# A nanobody against a DUF5348 domain

A protein surface that mixes charged and nonpolar side chains with exposed backbone poses an awkward chemical problem. A binder must cover the greasy parts closely while giving each polar group it buries a replacement for the water it loses. The site here was such a surface, formed by strands and loops of a DUF5348 domain-containing protein from Clostridia.

Target sequence: MREGRLGYNSSNRRYGILSSDLWIDTGLHCGECLQILMDGKWVQTRMEMDAARNWYLVGTPYRGDLEYIQARI

Starting nanobody: AVQLQASGGGFVQPGGSLRLSCAASGFTFSDYIMGWFRQAPGKEREFVSAILAVGGGTYYADSVKGRFTISRDNSKNTVYLQMNSLRAEDTATYYCAASDGGFYNSPSNVLYWGQGTQVTVSS

Predicted structure:
């Protein structure tokens, strides 16, 4: 799996994955699955956008600002 | 249609215990953060507890931490609140809540509310 951090990509208005300041994914789409690091464990979640156009990770406390969340695909 | 059916409230003496249940239908239960809020007469609805859909993390208001335990059973589409060492200030209507993500301790992030169940703690 390719590992990095979530970062907002202003050119496409999506959250992608950065490793050492390089895009390994330039922007996830709604419905795409990923793993994130929560409490020392990798957990599966899904990237979605709500009606107010905020990005969120389904079933997690993360909505709106998703910068720096450790992620892998 | 979405339904959240809370039950298990009642009258109990201080120091006693109650277990609340909330049966859910109309959505994919395993995707939702489930939680409990409460409202005493004349007060704002306040956060009590939440359990994440992902990772199993549990969260509690400071006033109930160590006394209340939230759990869920995805096979029964049900969330539970075990309330121990009850105090008079726990008297309130308790509401089951569901959210698909985000900050779980704000009423504005709740997508679906239950009708509530009354808990009364009095000697």
């Amino acid at each position: 799996m390719r590992e990095g951090r979530l970062g907002y990509n202003s050119s496409n208005r999506r959250y992608g994955i950065l490793s050492s300041d390089l895009w390994i994914d330039t922007g996830l789409h709604c419905g795409e699955c990923l793993q994130i690091l929560m409490d020392g464990k990798w957990v599966q979640t899904r990237m979605e956008m709500d009606a107010a156009r905020n990005w969120y990770l389904v079933g997690t406390p993360y909505r709106g600002d998703l910068e720096y969340i450790q992620a892998r695909i | 249609a979405v339904q959240l059916q809370a039950s298990g409230g009642g009258f109990v003496q201080p120091g006693g215990s109650l277990r609340l249940s909330c049966a859910a239908s109309g959505f994919t239960f395993s995707d939702y953060i489930m939680g409990w809020f409460r409202q005493a007469p004349g007060k704002e609805r306040e956060f009590v507890s939440a359990i994440l859909a992902v990772g199993g993390g549990t969260y509690y208001a400071d006033s109930v931490k160590g006394r209340f335990t939230i759990s869920r059973d995805n096979s029964k589409n049900t969330v539970y609140l075990q309330m121990n060492s009850l105090r008079a200030e726990d008297t309130a209507t308790y509401y089951c809540a569901a959210s698909d993500g985000g900050f779980y301790n704000s009423p504005s992030n709740v997508l679906y509310w239950g009708q509530g169940t009354q808990v009364t703690v009095s000697s």

All structures and effects described here came from computation, with no experimental measurement. Residues are numbered sequentially along each chain, not by an antibody scheme. Each step was built on, and compared with, the best design so far, called the reference.

## CDR2 and the target loops

Step 1 put Val54Ser on the binder, and predicted affinity decreased relative to the reference. This CDR2 valine had rested against target Val43, Gly59 and Thr60, with a main-chain hydrogen bond to Gly59. The variant could not be placed reliably, but a small polar serine would plausibly cover that patch less well.

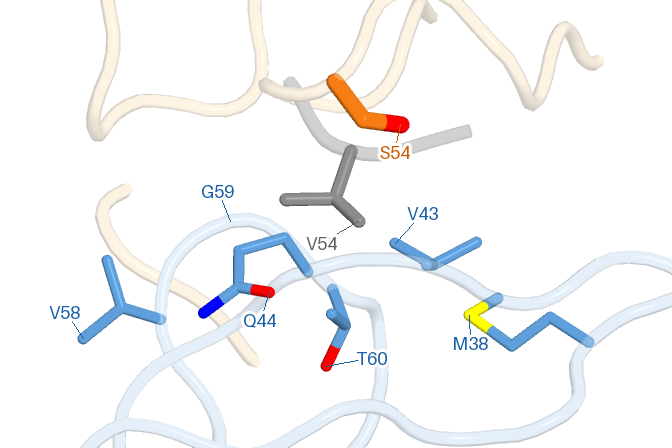
Val54Ser, with the old side chain in gray, the new one in orange and target residues, including Val43, Gly59 and Thr60, in blue. Only one of the repeated predictions is pictured each time, with dashes for its possible hydrogen bonds; the description keeps to bonds found in a majority of the models.

With Leu52Phe in step 2, the modelled interaction was undermined. The leucine had lain against the ring of target Pro61, and the variant had no convincing binding geometry. Phenylalanine is also nonpolar, so its size or shape was the likelier difficulty.

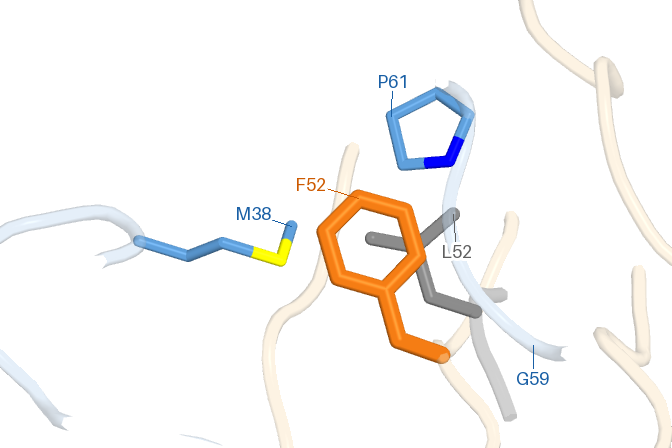
Leu52Phe beside target Met38, Gly59 and Pro61.

Step 3 combined Gly57Ile and Tyr59Arg, and the predicted effect on binding was strongly favorable. Neither CDR2 position had made a steady contact before. Now Ile57 leaned on target Met38 and Lys41, while Arg59 formed a salt bridge with target Asp39. Nearby, binder Leu52 reached target Met38 and the backbone of binder Gly55 hydrogen-bonded to target Lys41, although binder Val54 lost its packing and hydrogen bond with target Gly59.

The added nonpolar cover and charge pairing probably outweighed that loss, but neither mutation can be credited alone. Both were carried forward in the new reference.

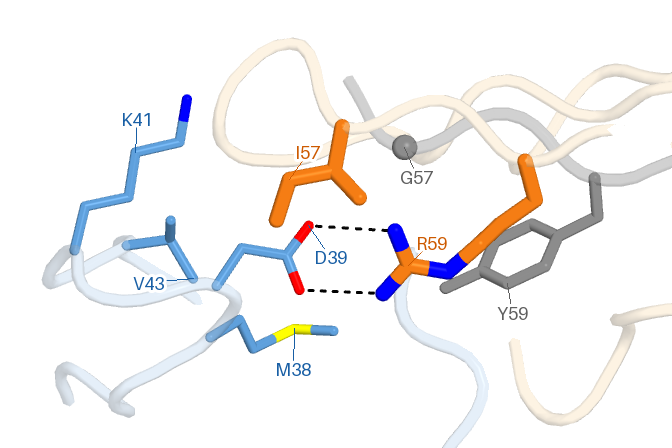
Gly57Ile and Tyr59Arg with target Met38, Asp39, Lys41 and Val43.

Step 4 introduced Val54Ile, and computed affinity fell far below the reference. The valine now sat against target Val43 and Thr60, and no dependable complex emerged for its replacement. Isoleucine adds only a methylene group, which suggests there was little spare room.

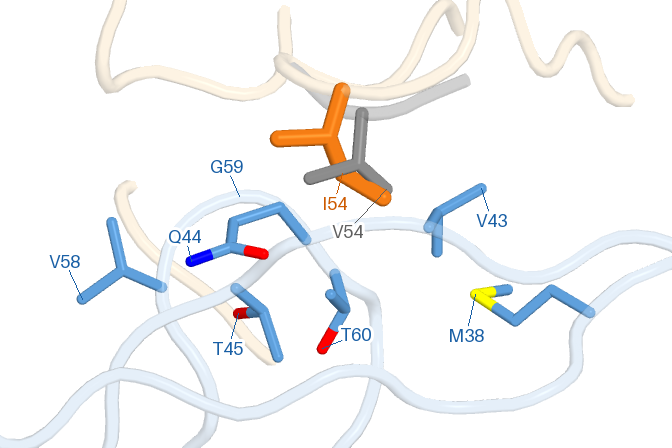
Val54Ile among target residues including Val43, Gly59 and Thr60.

## The aspartates of CDR1 and CDR3

Asp31Tyr, in step 5, greatly weakened the predicted interaction. This CDR1 aspartate had formed a salt bridge with target Arg46 and touched target Val58. Tyrosine kept the Val58 contact but could not supply the negative charge, so the missing ion pair was the likely cost.

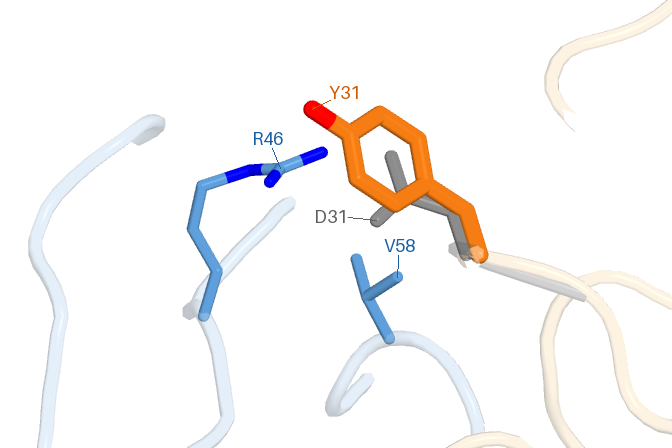
Asp31Tyr with target Arg46 and Val58.

For Asp100Ile in step 6, the computed verdict was strongly unfavorable. From CDR3, the aspartate had paired with target Arg63, packed against and hydrogen-bonded to target Tyr56, and made a main-chain hydrogen bond with target Gly59. The variant's placement was uncertain, but a hydrocarbon side chain cannot replace a carboxylate's polar bonds, which probably explains the loss.

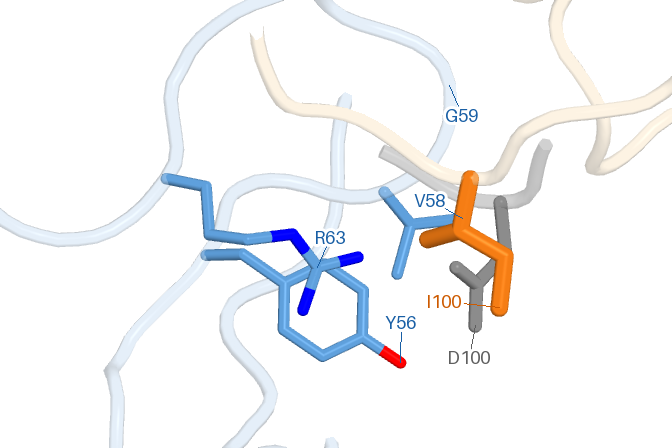
Asp100Ile laid onto the earlier design's pose, with target Tyr56, Val58, Gly59 and Arg63.

Step 7 paired Val54Ile with Asp100Asn, and predicted affinity dropped sharply. No trustworthy model showed what became of the valine's contacts with target Val43 and Thr60, or the aspartate's with target Tyr56, Gly59 and Arg63. Asparagine keeps roughly the shape of aspartate without its charge. However, Val54Ile had already been very costly alone, so this step did not isolate the value of that charge.

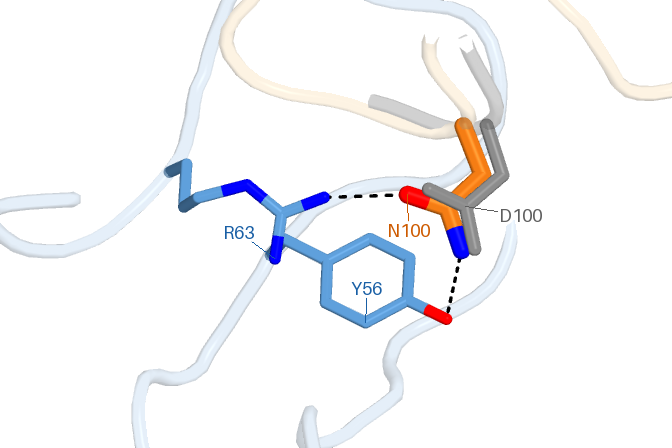
Asp100Asn with target Tyr56 and Arg63.

## Around target Met38 and Lys41

With Ile57Trp in step 8, the modelled interaction was severely undermined. Tryptophan retained the contacts with target Met38 and Lys41, extended to target Asp39 and Val43, and hydrogen-bonded to Asp39. Binder Val54 even recovered its packing and hydrogen bond with target Gly59. In exchange, binder Leu52 left target Met38, and binder Gly55 lost its bond to target Lys41. The bulky ring seems to have gained its contacts at the expense of the surrounding loop's fit.

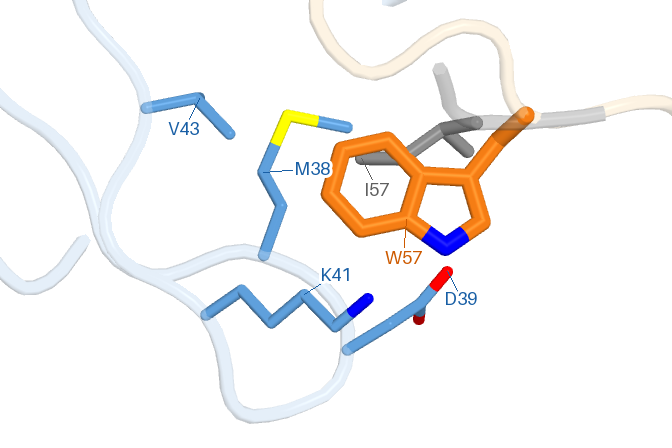
Ile57Trp against target Met38, Asp39, Lys41 and Val43.

Step 9 brought Asp31Ala and Ile57Phe together, and the binding prediction was very unfavorable. Alanine gave up the salt bridge to target Arg46 and only grazed target Val58 and Gly59. Phenylalanine added target Asp39 to the isoleucine's partners, but binder Leu52 again lost target Met38. Both changes echoed earlier losses, and either could have been responsible.

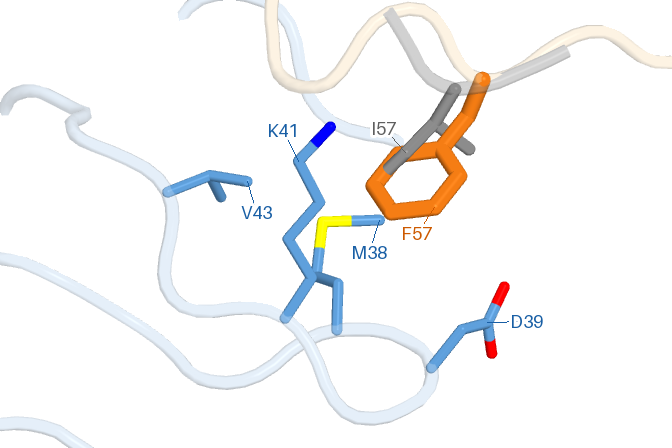
Ile57Phe near target Met38, Asp39, Lys41 and Val43.

Step 10 placed Gly55Asp in CDR2, and expected affinity decreased steeply. The glycine backbone had hydrogen-bonded to target Lys41. An acid beside a lysine might look attractive, yet the variant found no well-defined position on the target. Perhaps the loop needed glycine's conformational freedom, or had no space for a side chain.

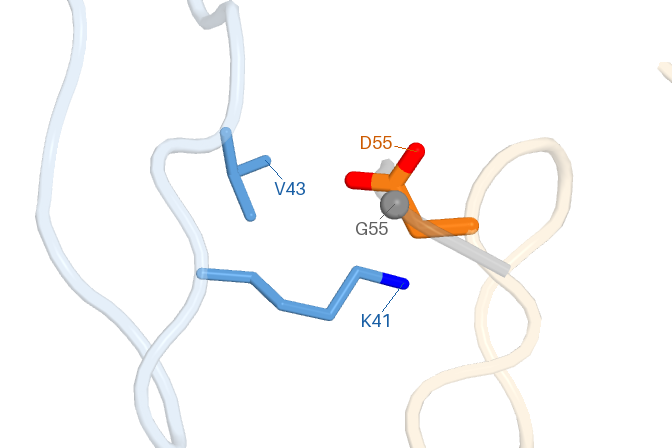
Gly55Asp with target Lys41 and Val43.

Asp31Gln and Leu52Ile, in step 11, greatly weakened the computed interaction. The aspartate had engaged target Arg46 and Val58, while the leucine spanned target Met38 and Pro61. Glutamine removes the charge, and isoleucine moves the branch point closer to the backbone. Either might have spoiled the fit, but the model was too uncertain to show new contacts.

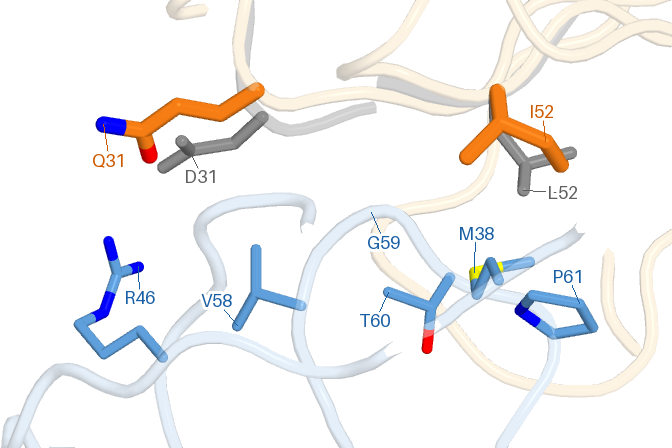
Leu52Ile and Asp31Gln with target residues including Met38, Arg46, Val58 and Pro61.

## CDR3 beside target Tyr56 and Pro61

For Gly101Ala in step 12, the predicted verdict was favorable. Glycine had offered only a backbone hydrogen bond to target Arg63, whereas alanine nestled against both Tyr56 and Arg63 of the target. Its methyl group probably filled a small gap beside the aromatic ring. This variant became the reference.

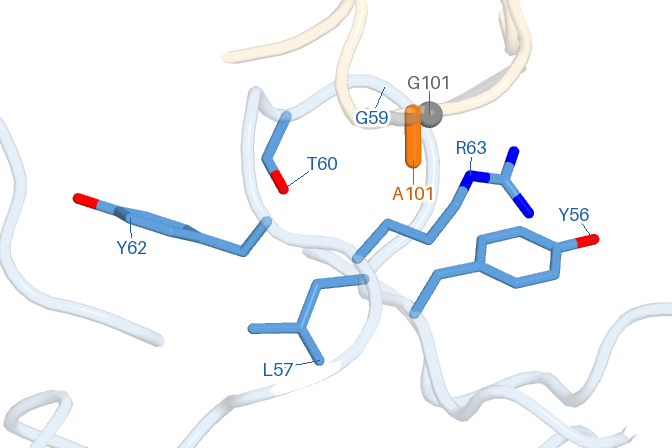
Gly101Ala among target residues including Tyr56, Thr60 and Arg63.

Step 13 introduced Leu52Tyr and Ala101Val, and modelled affinity fell far below the reference. The leucine had been touching target Met38, Thr60 and Pro61, and the alanine target Tyr56 and Arg63. With both enlarged, no reliable arrangement emerged. Crowding is a reasonable inference, consistent with Leu52Phe, although valine at binder position 101 was never tested alone.

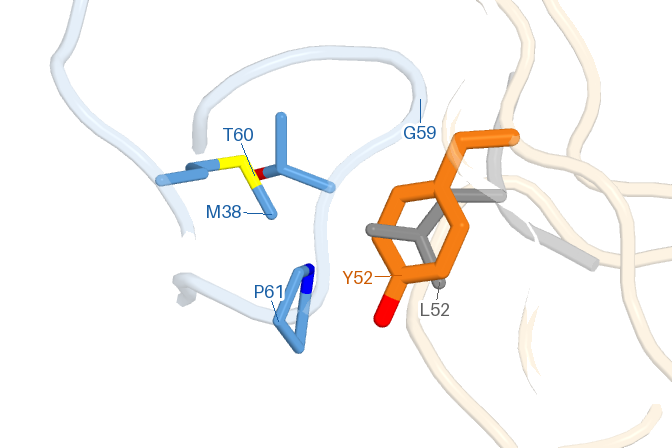
Leu52Tyr with target Met38, Gly59, Thr60 and Pro61.

With Phe103Lys in step 14, the predicted interaction was reinforced. Both the old and the new CDR3 residue merely brushed target Pro61, and the only other change was that binder Leu52 lost contact with target Thr60. The contacts did not explain the gain. The lysine was kept in the new reference.

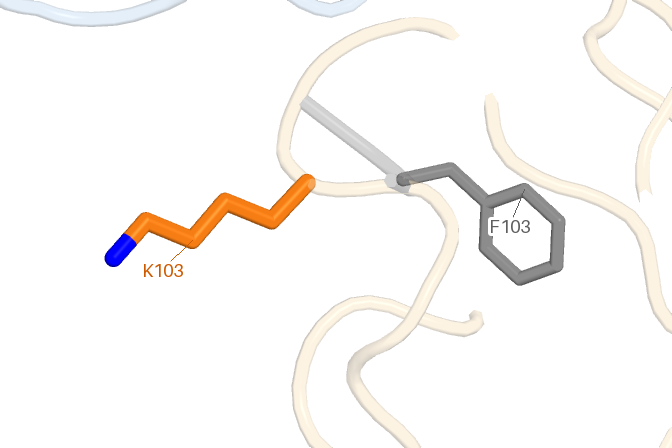
Phe103Lys, with no target residue close enough to be drawn.

## Across the binding loops

Step 15 combined Asp31Asn with Asn109Asp, and the computed effect on binding was unfavorable. Asn31 stayed against target Val58 but lost the salt bridge to target Arg46. In CDR3, Asn109 had made glancing contact with target Arg63, and Asp109 found no steady partner despite its complementary charge. The lost bridge fitted the other results at binder position 31, though the two mutations were not separated.

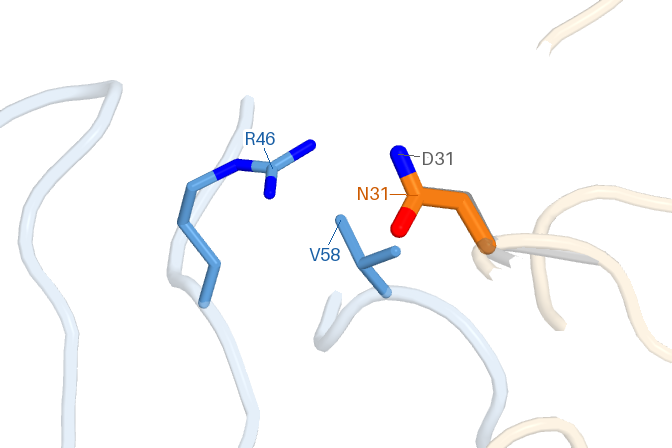
Asp31Asn beside target Arg46 and Val58.

Step 16 put Leu52Val on the binder, and predicted affinity decreased greatly. Valine still met target Pro61 but no longer reached target Met38, and binder Val54 came away from target Thr60. Taken with the phenylalanine result, this suggests that leucine had both the reach and the shape to lie between Met38 and Pro61.

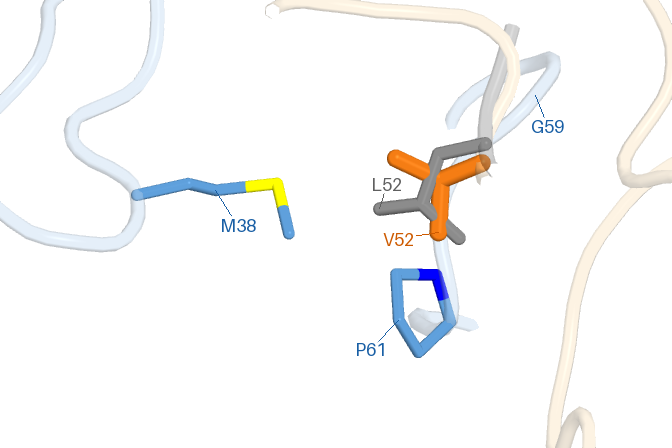
Leu52Val with target Met38, Gly59 and Pro61.

## The whole interface

The best design was the reference from step 14, carrying Gly57Ile, Tyr59Arg, Gly101Ala and Phe103Lys. Its predicted binding was far better than that of the starting nanobody, and its interface was modelled with confidence.

Final nanobody: AVQLQASGGGFVQPGGSLRLSCAASGFTFSDYIMGWFRQAPGKEREFVSAILAVGGITRYADSVKGRFTISRDNSKNTVYLQMNSLRAEDTATYYCAASDAGKYNSPSNVLYWGQGTQVTVSS

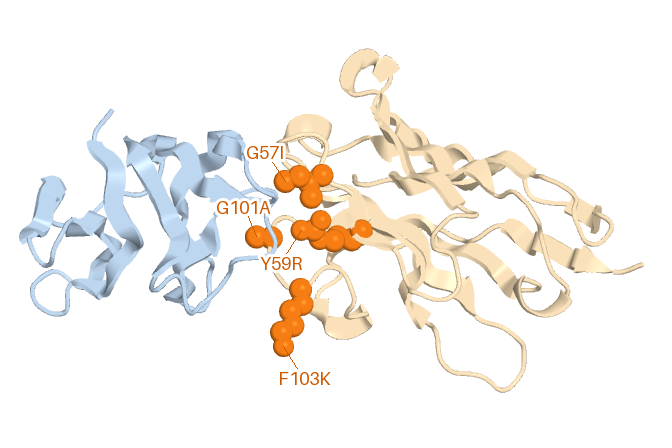
The final complex, with the target in pale blue, the binder in pale orange and the side chains that differ from the start as orange spheres.

The predictions favored a binder that answered the target's charges, with Asp31 facing target Arg46, Asp100 facing target Arg63, and Arg59, introduced only alongside Ile57, facing target Asp39. Binder Ala53, Asp100 and Gly102 held target Gly59 and Thr60 through main-chain hydrogen bonds, while binder Ile33 and Tyr104 covered that same loop.

For packing, they favored aliphatic side chains of closely matched size: binder Leu52 across target Met38 and Pro61, Val54 on target Val43 and Thr60, Ile57 on target Met38 and Lys41, and Ala101 on target Tyr56. Glycine was preferred at binder position 55 and, for unclear reasons, lysine at 103. They argued against removing either key aspartate, shortening Leu52, swapping Val54 for serine or isoleucine, and putting aromatic rings at binder positions 52 or 57, even where a ring touched more of the target.